The target is a DUF4160 domain-containing protein from Acidithiobacillus, possibly a single domain of it: MPELARFYGIVIAMFWRDYLPSHFRVYYAGQEAEIGPDGTLLAGSLPWRALLLREEWRCPHLDEWKADRERASRKEPMEPIPPLE

The starting design is a 92-residue minibinder: QSSVDELIEVLKSPEFKATIGKIDKDMADDMLDKVLKMNGLSSPDSKAAAGKLLDLARKAAEGKVDLSNPNKLKNEFAVLYAALKYEAKKAQ

Here is the predicted structure of the unmutated complex.
Amino acid sequence: MPELARFYGIVIAMFWRDYLPSHFRVYYAGQEAEIGPDGTLLAGSLPWRALLLREEWRCPHLDEWKADRERASRKEPMEPIPPLE
Amino acid sequence: QSSVDELIEVLKSPEFKATIGKIDKDMADDMLDKVLKMNGLSSPDSKAAAGKLLDLARKAAEGKVDLSNPNKLKNEFAVLYAALKYEAKKAQ
Repeated sequence: MPELARFYGIVIAMFWRDYLPSHFRVYYAGQEAEIGPDGTLLAGSLPWRALLLREEWRCPHLDEWKADRERASRKEPMEPIPPLE
Repeated sequence: QSSVDELIEVLKSPEFKATIGKIDKDMADDMLDKVLKMNGLSSPDSKAAAGKLLDLARKAAEGKVDLSNPNKLKNEFAVLYAALKYEAKKAQ
């Protein structure tokens, strides 16, 4: 499961399965969540701090986020995304 | 204080509830568009994010928000709030 970014204790990874659309998985402090292409929560939970940091990171990197989602849907290697500064 | 707690307090304020309850969606969007333009936030993404946040706030005030999954609500607020903050930052 490739890691795409890591910052402030948050790990962003991409996950795909033959039977499900690709989605991002986010890990923080032993919690995890599955996030759809538009940032929609599909499963799991994150505390408010992680939600804010995740979105602060995702907003300036939307093009890179979309590009990796497309790569995942084609089962191609994904590219790392710069961490939140 | 978390941004969700702050937003929840705004949604519960008597002033906000009175304002939103008296203004239809289209009228609120026009007012928001003018305020965004005055602050240099005229992009379609800024207007869309702010409009969705206001619509969610109105639904919450009317008791129409699905509270069966609070985690989805928190996530949705984070997405919309961060998008608006990012657009505001870019305009400066």

The site is a helical stretch of the target from Trp48 to Cys59, with its neighboring loops. Trp48, Leu51 and Leu52 form a hydrophobic patch, flanked by Gly39, Leu41 and the charged Arg54, Glu55 and Glu56. The binder lays its fifth helix along this surface, from Asn71 to Tyr86. All structures here are models, so every effect on binding is a prediction rather than a measurement.

## Variant 1: Ser2Thr/Asn75Asp

Ser2Thr/Asn75Asp is computed to be strongly unfavorable, with no reliable docking. Binder Ser2 has no steady contact, whereas Asn75 hydrogen-bonds to the target's Gly39 backbone and Arg54 while touching Leu41 and Leu51. Aspartate keeps that shape but cannot donate a hydrogen bond, and it brings charge next to the leucines. That makes it the likelier cause, though the swaps are not separated.

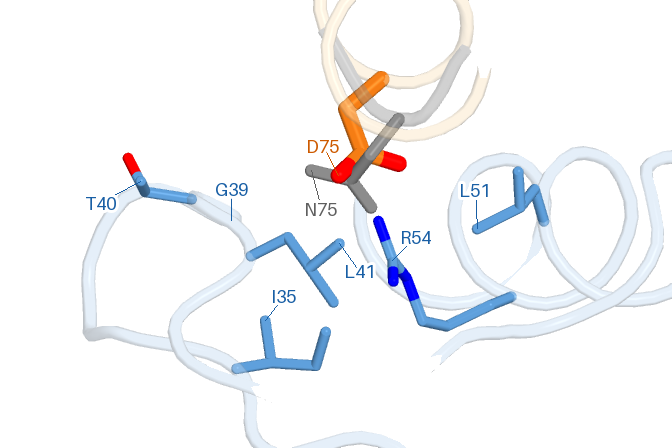
Asn75Asp overlaid on the earlier pose, with the old side chain gray, the new one orange, and target residues including Gly39, Leu41 and Arg54 blue. Here and below, any dashes link polar atoms that lie close in one sampled model; some don't hold up in repeat predictions, and the text doesn't count them.

## Variant 2: Ser3Val/Lys74Arg/Ala78Lys

Against the starting design, Ser3Val/Lys74Arg/Ala78Lys is computed to be highly unfavorable, and its placement is uncertain. Binder Ser3 only grazes target Trp48, Lys74 rests on target Leu51, and Ala78 fits against both. A long, charged lysine probably suits that close hydrophobic fit poorly, although the other swaps may contribute.

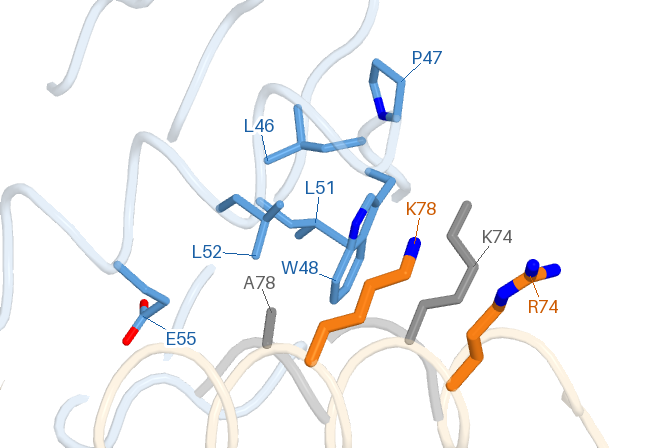
Ala78Lys and Lys74Arg overlaid on the earlier pose, near target Trp48, Leu51 and Leu52.

## Variant 3: Lys74Glu/Ala78Asn/Tyr86Gly

The combination Lys74Glu/Ala78Asn/Tyr86Gly is computed to be very unfavorable, yielding no trustworthy complex. It would put an acid and an amide against the target's Trp48 and Leu51 patch, and it deletes the ring that covers target Cys59 and Pro60. Glycine also tends to weaken helices, so any of the three swaps could matter.

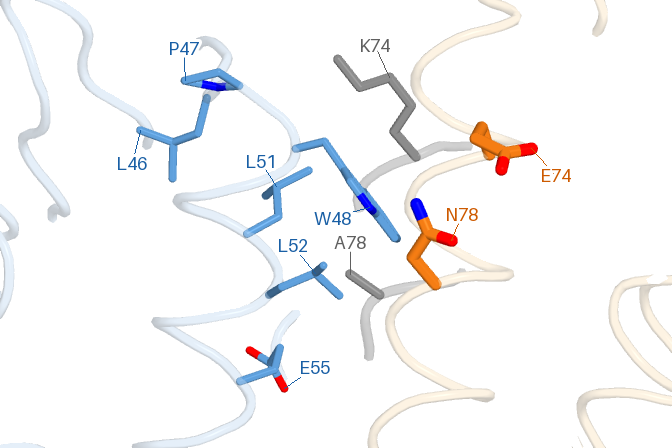
Ala78Asn and Lys74Glu superposed on the earlier pose, beside target Leu46, Trp48 and Leu51.

## Variant 4: Lys72Tyr/Tyr86Trp

Lys72Tyr/Tyr86Trp is computed to be unfavorable, though less severely. Binder Lys72 just brushes target Leu41, and Tyr86 lies on target Cys59 and Pro60. The bulkier replacements may fit these edges badly, but without a dependable pose neither can be singled out.

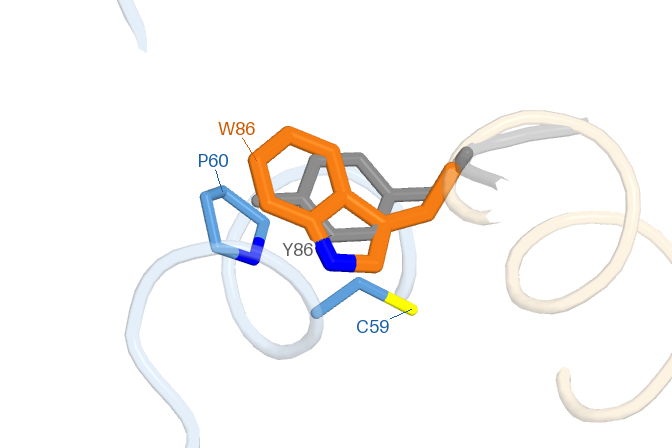
Tyr86Trp beside target Cys59 and Pro60.

## Variant 5: Ser3Ala/Thr19Ile/Ala83Glu

Ser3Ala/Thr19Ile/Ala83Glu is computed to be strongly favorable and becomes the working design. The swapped residues' own contacts do not explain it: binder positions 3 and 19 hold no steady contact, and Glu83 skims target Cys59 as alanine did. Elsewhere, binder Met27 and Asp30, in the third helix, now pack against target Trp48, and Asp30 hydrogen-bonds to it. The benefit may be indirect, through better enclosure of the indole, and no single swap can take the credit.

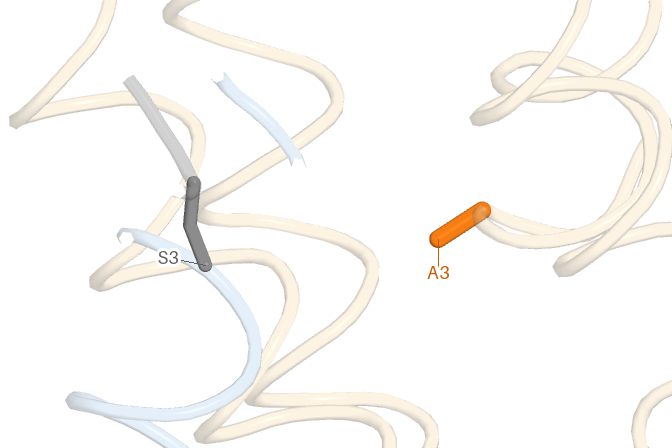
Ser3Ala with the old binder overlaid on the new pose, and no target residue near enough to draw.

## Variant 6: Ala78Ser/Val79Ala

Made on the new working design, Ala78Ser/Val79Ala is computed to be markedly unfavorable and no longer docks convincingly. Binder Ala78 meets target Trp48 and Leu51, and Val79 leans on target Glu55. Adding a hydroxyl at the first position and trimming the second plausibly weakens the nonpolar middle of the interface.

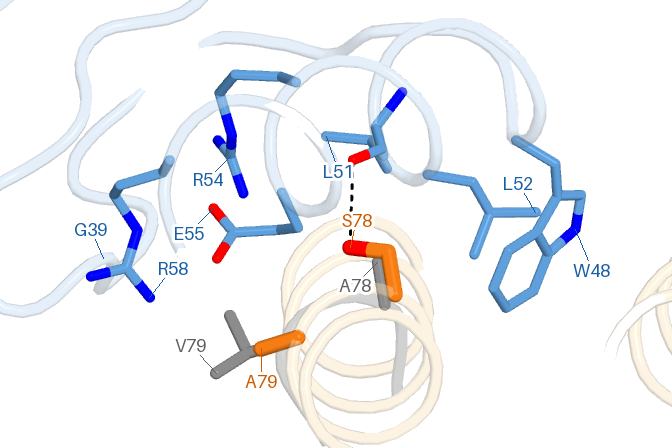
Ala78Ser and Val79Ala among target Gly39, Trp48, Leu51 and Glu55.

## Variant 7: Tyr81Glu/Lys85Tyr

The pair Tyr81Glu/Lys85Tyr is computed to be strongly unfavorable, with no well-defined complex. Binder Tyr81 covers target Leu52, while Lys85 forms a salt bridge with target Glu56. The swaps remove both that ring and the positive charge, and add an acid near an already acidic surface, all of which probably costs.

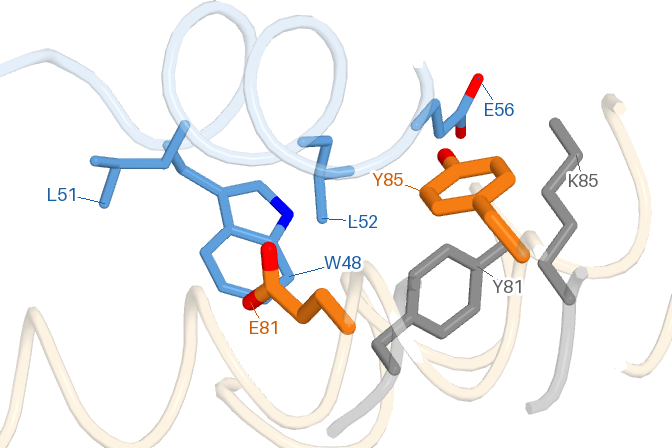
Tyr81Glu and Lys85Tyr overlaid on the earlier pose, near target Leu52 and Glu56.

## Variant 8: Asp30Tyr/Asn75Trp/Ala82Ile

Asp30Tyr/Asn75Trp/Ala82Ile is computed to be highly unfavorable and cannot be placed reliably. It replaces the binder side chains that hydrogen-bond to target Trp48, Gly39 and Arg54 with large rings, and enlarges the alanine facing target Glu55 and Glu56. Lost hydrogen bonds and crowding are both reasonable explanations.

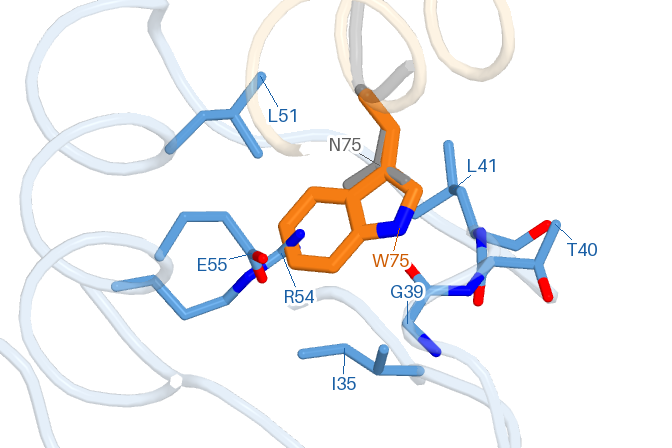
Asn75Trp superposed on the earlier pose, among target Gly39, Leu41, Leu51 and Arg54.

## Variant 9: Asn71Gln/Tyr86Phe

Asn71Gln/Tyr86Phe is computed to be about neutral and is not carried forward. Binder Gln71 still touches target Ser45, and Phe86 still covers target Cys59 and Pro60. This suggests that the ring at position 86 matters more than its hydroxyl.

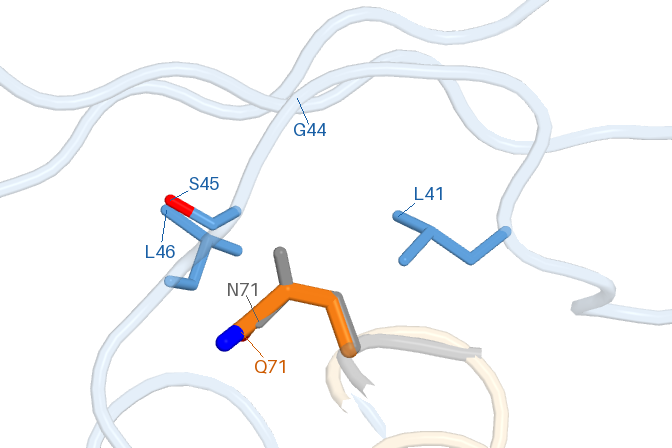
Asn71Gln beside target Leu41, Gly44, Ser45 and Leu46.

## Variant 10: Met31Ile/Asn75His

The effect of Met31Ile/Asn75His is computed to be very unfavorable. Binder Ile31 stays against target Trp48. His75 keeps the bond to target Gly39 and gains one to Glu55, but gives up Arg54 and Leu41. Binder Lys72 also leaves target Leu41. New contacts, including those from binder Asp24 to target Trp48, apparently fail to compensate.

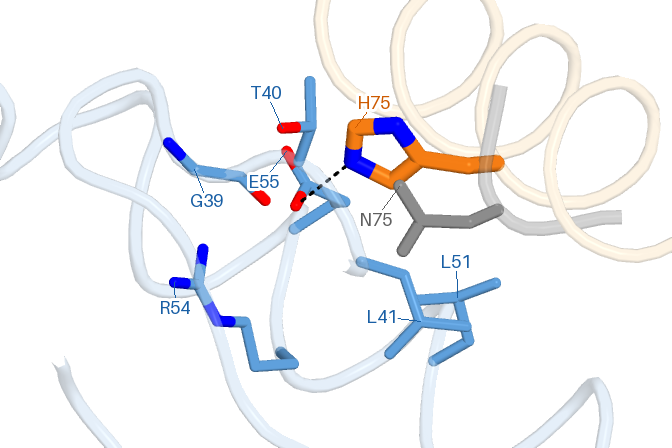
Asn75His among target Gly39, Thr40, Leu41, Arg54 and Glu55.

## Variant 11: Met31Ala/Asn75Leu/Val79Ile

Met31Ala/Asn75Leu/Val79Ile is computed to be strongly unfavorable. Binder Leu75 nestles against target Ile35, Leu41, Leu51 and Glu55, and Ile79 reaches target Gly39, but leucine cannot make asparagine's hydrogen bonds. Binder Ala31 also falls short of target Trp48, and Lys72 loses target Leu41. Extra hydrophobic contact seems a poor exchange for these losses.

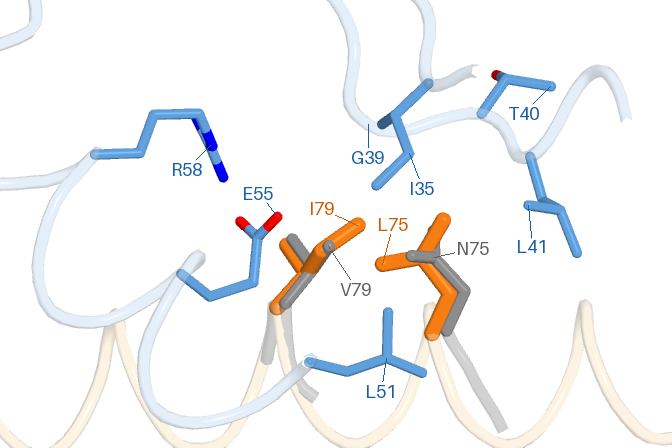
Asn75Leu and Val79Ile near target Ile35, Gly39, Leu41, Leu51 and Glu55.

## Variant 12: Asn71Asp/Lys72Glu

Introducing Asn71Asp/Lys72Glu is computed to be markedly unfavorable. Binder Asp71 keeps target Ser45, but Glu72 hardly reaches target Leu41. Farther off, binder Asp30 and Lys34 disengage from target Trp48 and Leu52. The added negative charge may shift how the binder sits on a site that carries several acids of its own.

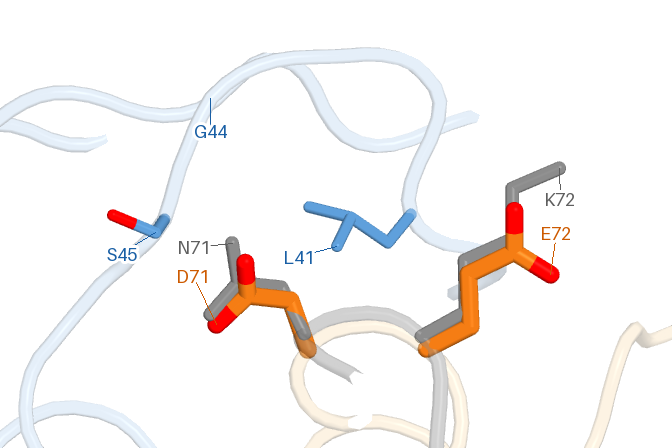
Asn71Asp and Lys72Glu beside target Leu41, Gly44 and Ser45.

## Variant 13: Ala78Gly/Val79Leu

Ala78Gly/Val79Leu is computed to be highly unfavorable, leaving no credible pose. Glycine removes the binder methyl group that meets target Trp48 and Leu51 and may loosen the helix. Leucine needs more room than valine against target Glu55. Together with variant 6, this suggests a close fit at this pair of positions.

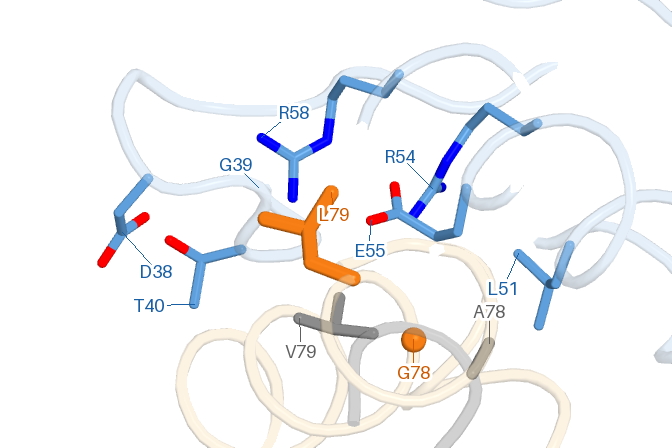
Val79Leu and Ala78Gly overlaid on the earlier pose, near target Gly39, Leu51 and Glu55.

## Variant 14: Met31Gln/Lys34Arg

In the binder's third helix, Met31Gln/Lys34Arg is computed to be very unfavorable. Met31 and Lys34 touch target Trp48 and Leu52 respectively, and neither replacement holds a steady contact. Binder Asp30 also loses target Trp48, and Lys85 packs less well on target Glu56. Although Lys34 sits near the like charge of target Arg49, this helix's hold on the hydrophobic patch appears worth keeping.

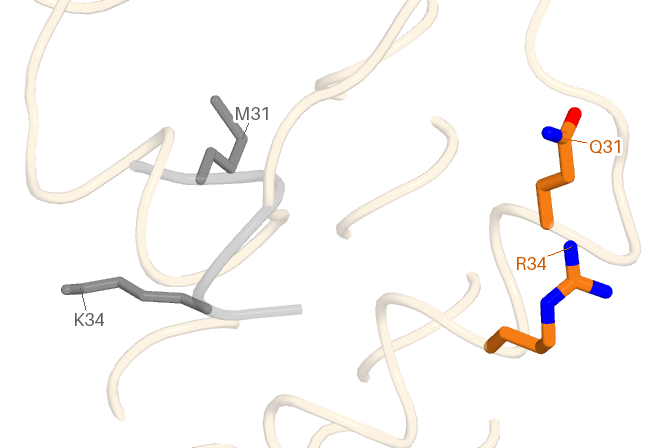
Lys34Arg and Met31Gln with the old binder overlaid on the new pose, and no target residue near enough to draw.

## Variant 15: Gln1Pro/Ala82Val/Lys85Arg

Gln1Pro/Ala82Val/Lys85Arg is computed to be essentially neutral, so the working design stands. Binder position 1 makes no steady contact either way. Val82 keeps target Glu55 and Glu56 and adds Leu52, while Arg85 preserves the salt bridge to target Glu56. Conservative swaps seem tolerated here, without evident gain.

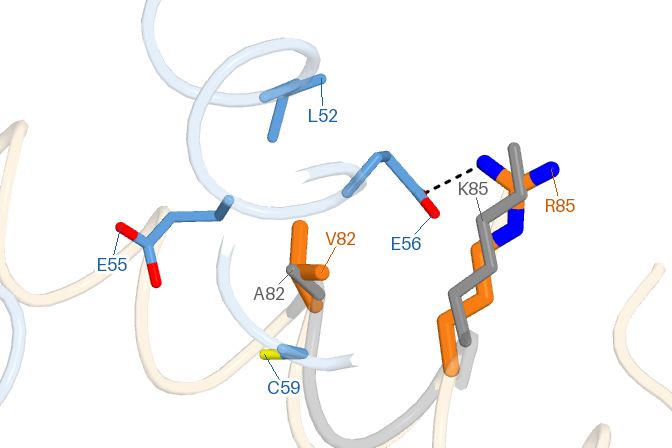
Ala82Val and Lys85Arg facing target Leu52, Glu55, Glu56 and Cys59.

## Variant 16: Met31Val/Asn75Tyr/Tyr86Phe

Taken together, Met31Val/Asn75Tyr/Tyr86Phe is computed to be strongly unfavorable. Binder Val31 and Phe86 retain their partners, and Phe86 is tolerated in variant 9, so suspicion falls on Tyr75. It keeps target Gly39 and Leu41 but loses the bond to Arg54, while binder Lys72 slips off target Leu41. Histidine and leucine at position 75 come with those same losses.

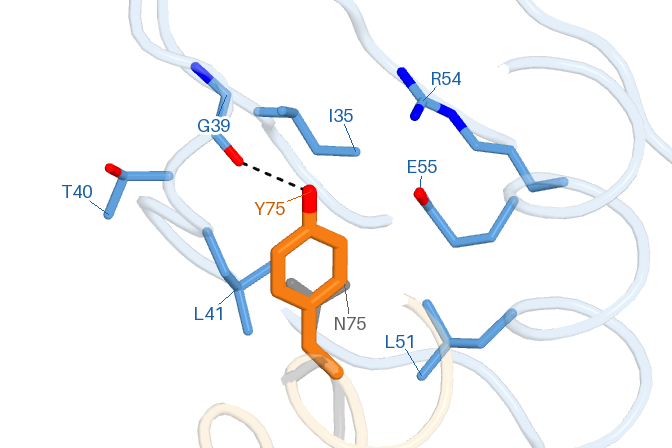
Asn75Tyr among target Gly39, Leu41, Leu51 and Arg54.

## Variant 17: Ile19Thr/Lys74Met

Ile19Thr/Lys74Met is computed to be favorable and becomes the working design. Binder position 19 returns to threonine, still without steady contact. Met74 gives up lysine's hydrogen bond to the target's Leu46 backbone but stays on Trp48 and Leu51. Binder Asn71 now bonds to that backbone and touches target Leu41, and Asn75 regains target Leu51, while binder Asp30 and Lys72 lose some packing. An uncharged side chain probably suits the hydrophobic patch better, though the two swaps are not tested apart.

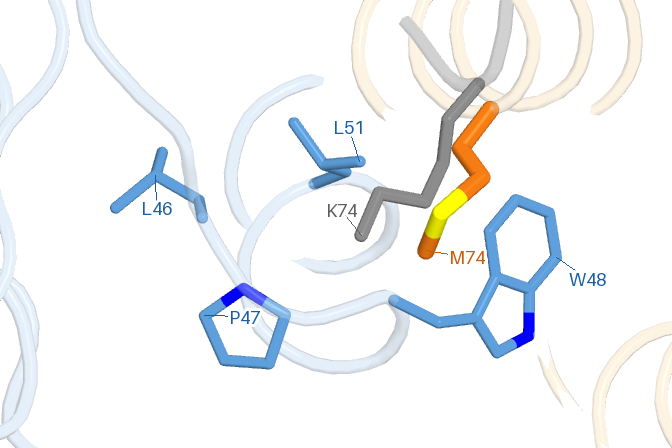
Lys74Met beside target Leu46, Pro47, Trp48 and Leu51.

## The final design

The best design is variant 17, which carries Ser3Ala/Lys74Met/Ala83Glu and is computed to be strongly favorable relative to the start: QSAVDELIEVLKSPEFKATIGKIDKDMADDMLDKVLKMNGLSSPDSKAAAGKLLDLARKAAEGKVDLSNPNKLMNEFAVLYAELKYEAKKAQ

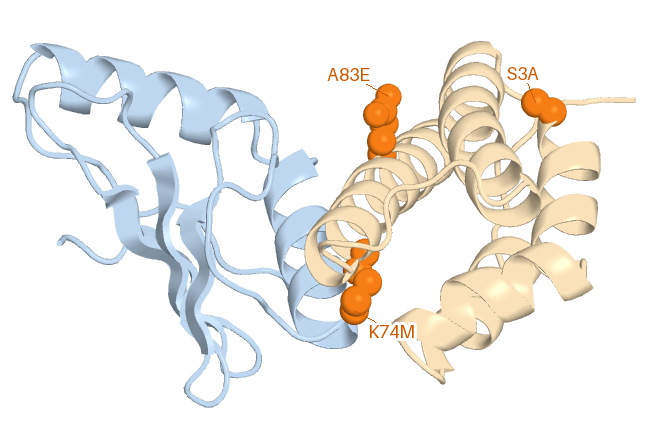
The final complex, with the target pale blue, the binder pale orange, and side chains that differ from the start as orange spheres.

The predictions favor a binder that surrounds the target's Trp48, Leu51 and Leu52. The fifth helix supplies Met74, Phe77, a small Ala78 and the ring of Tyr81. The third helix adds packing from Met27 and Lys34, and a hydrogen bond from Asp30 to target Trp48.

Beside that patch, the models prefer specific polar partners. Binder Asn75 bridges target Gly39 and Arg54, and every variant replacing it fares much worse, although always alongside other swaps. A neutral amide suits binder position 71, valine suits 79, and a small residue suits 82. The far end takes lysine or arginine at 85 for target Glu56, and tyrosine or phenylalanine at 86 for target Cys59 and Pro60.

The predictions argue against polar residues or glycine at binder position 78, acids at 71 and 72 together, trading Asn75's hydrogen bonds for bulk, and swaps that draw the third helix away from target Trp48.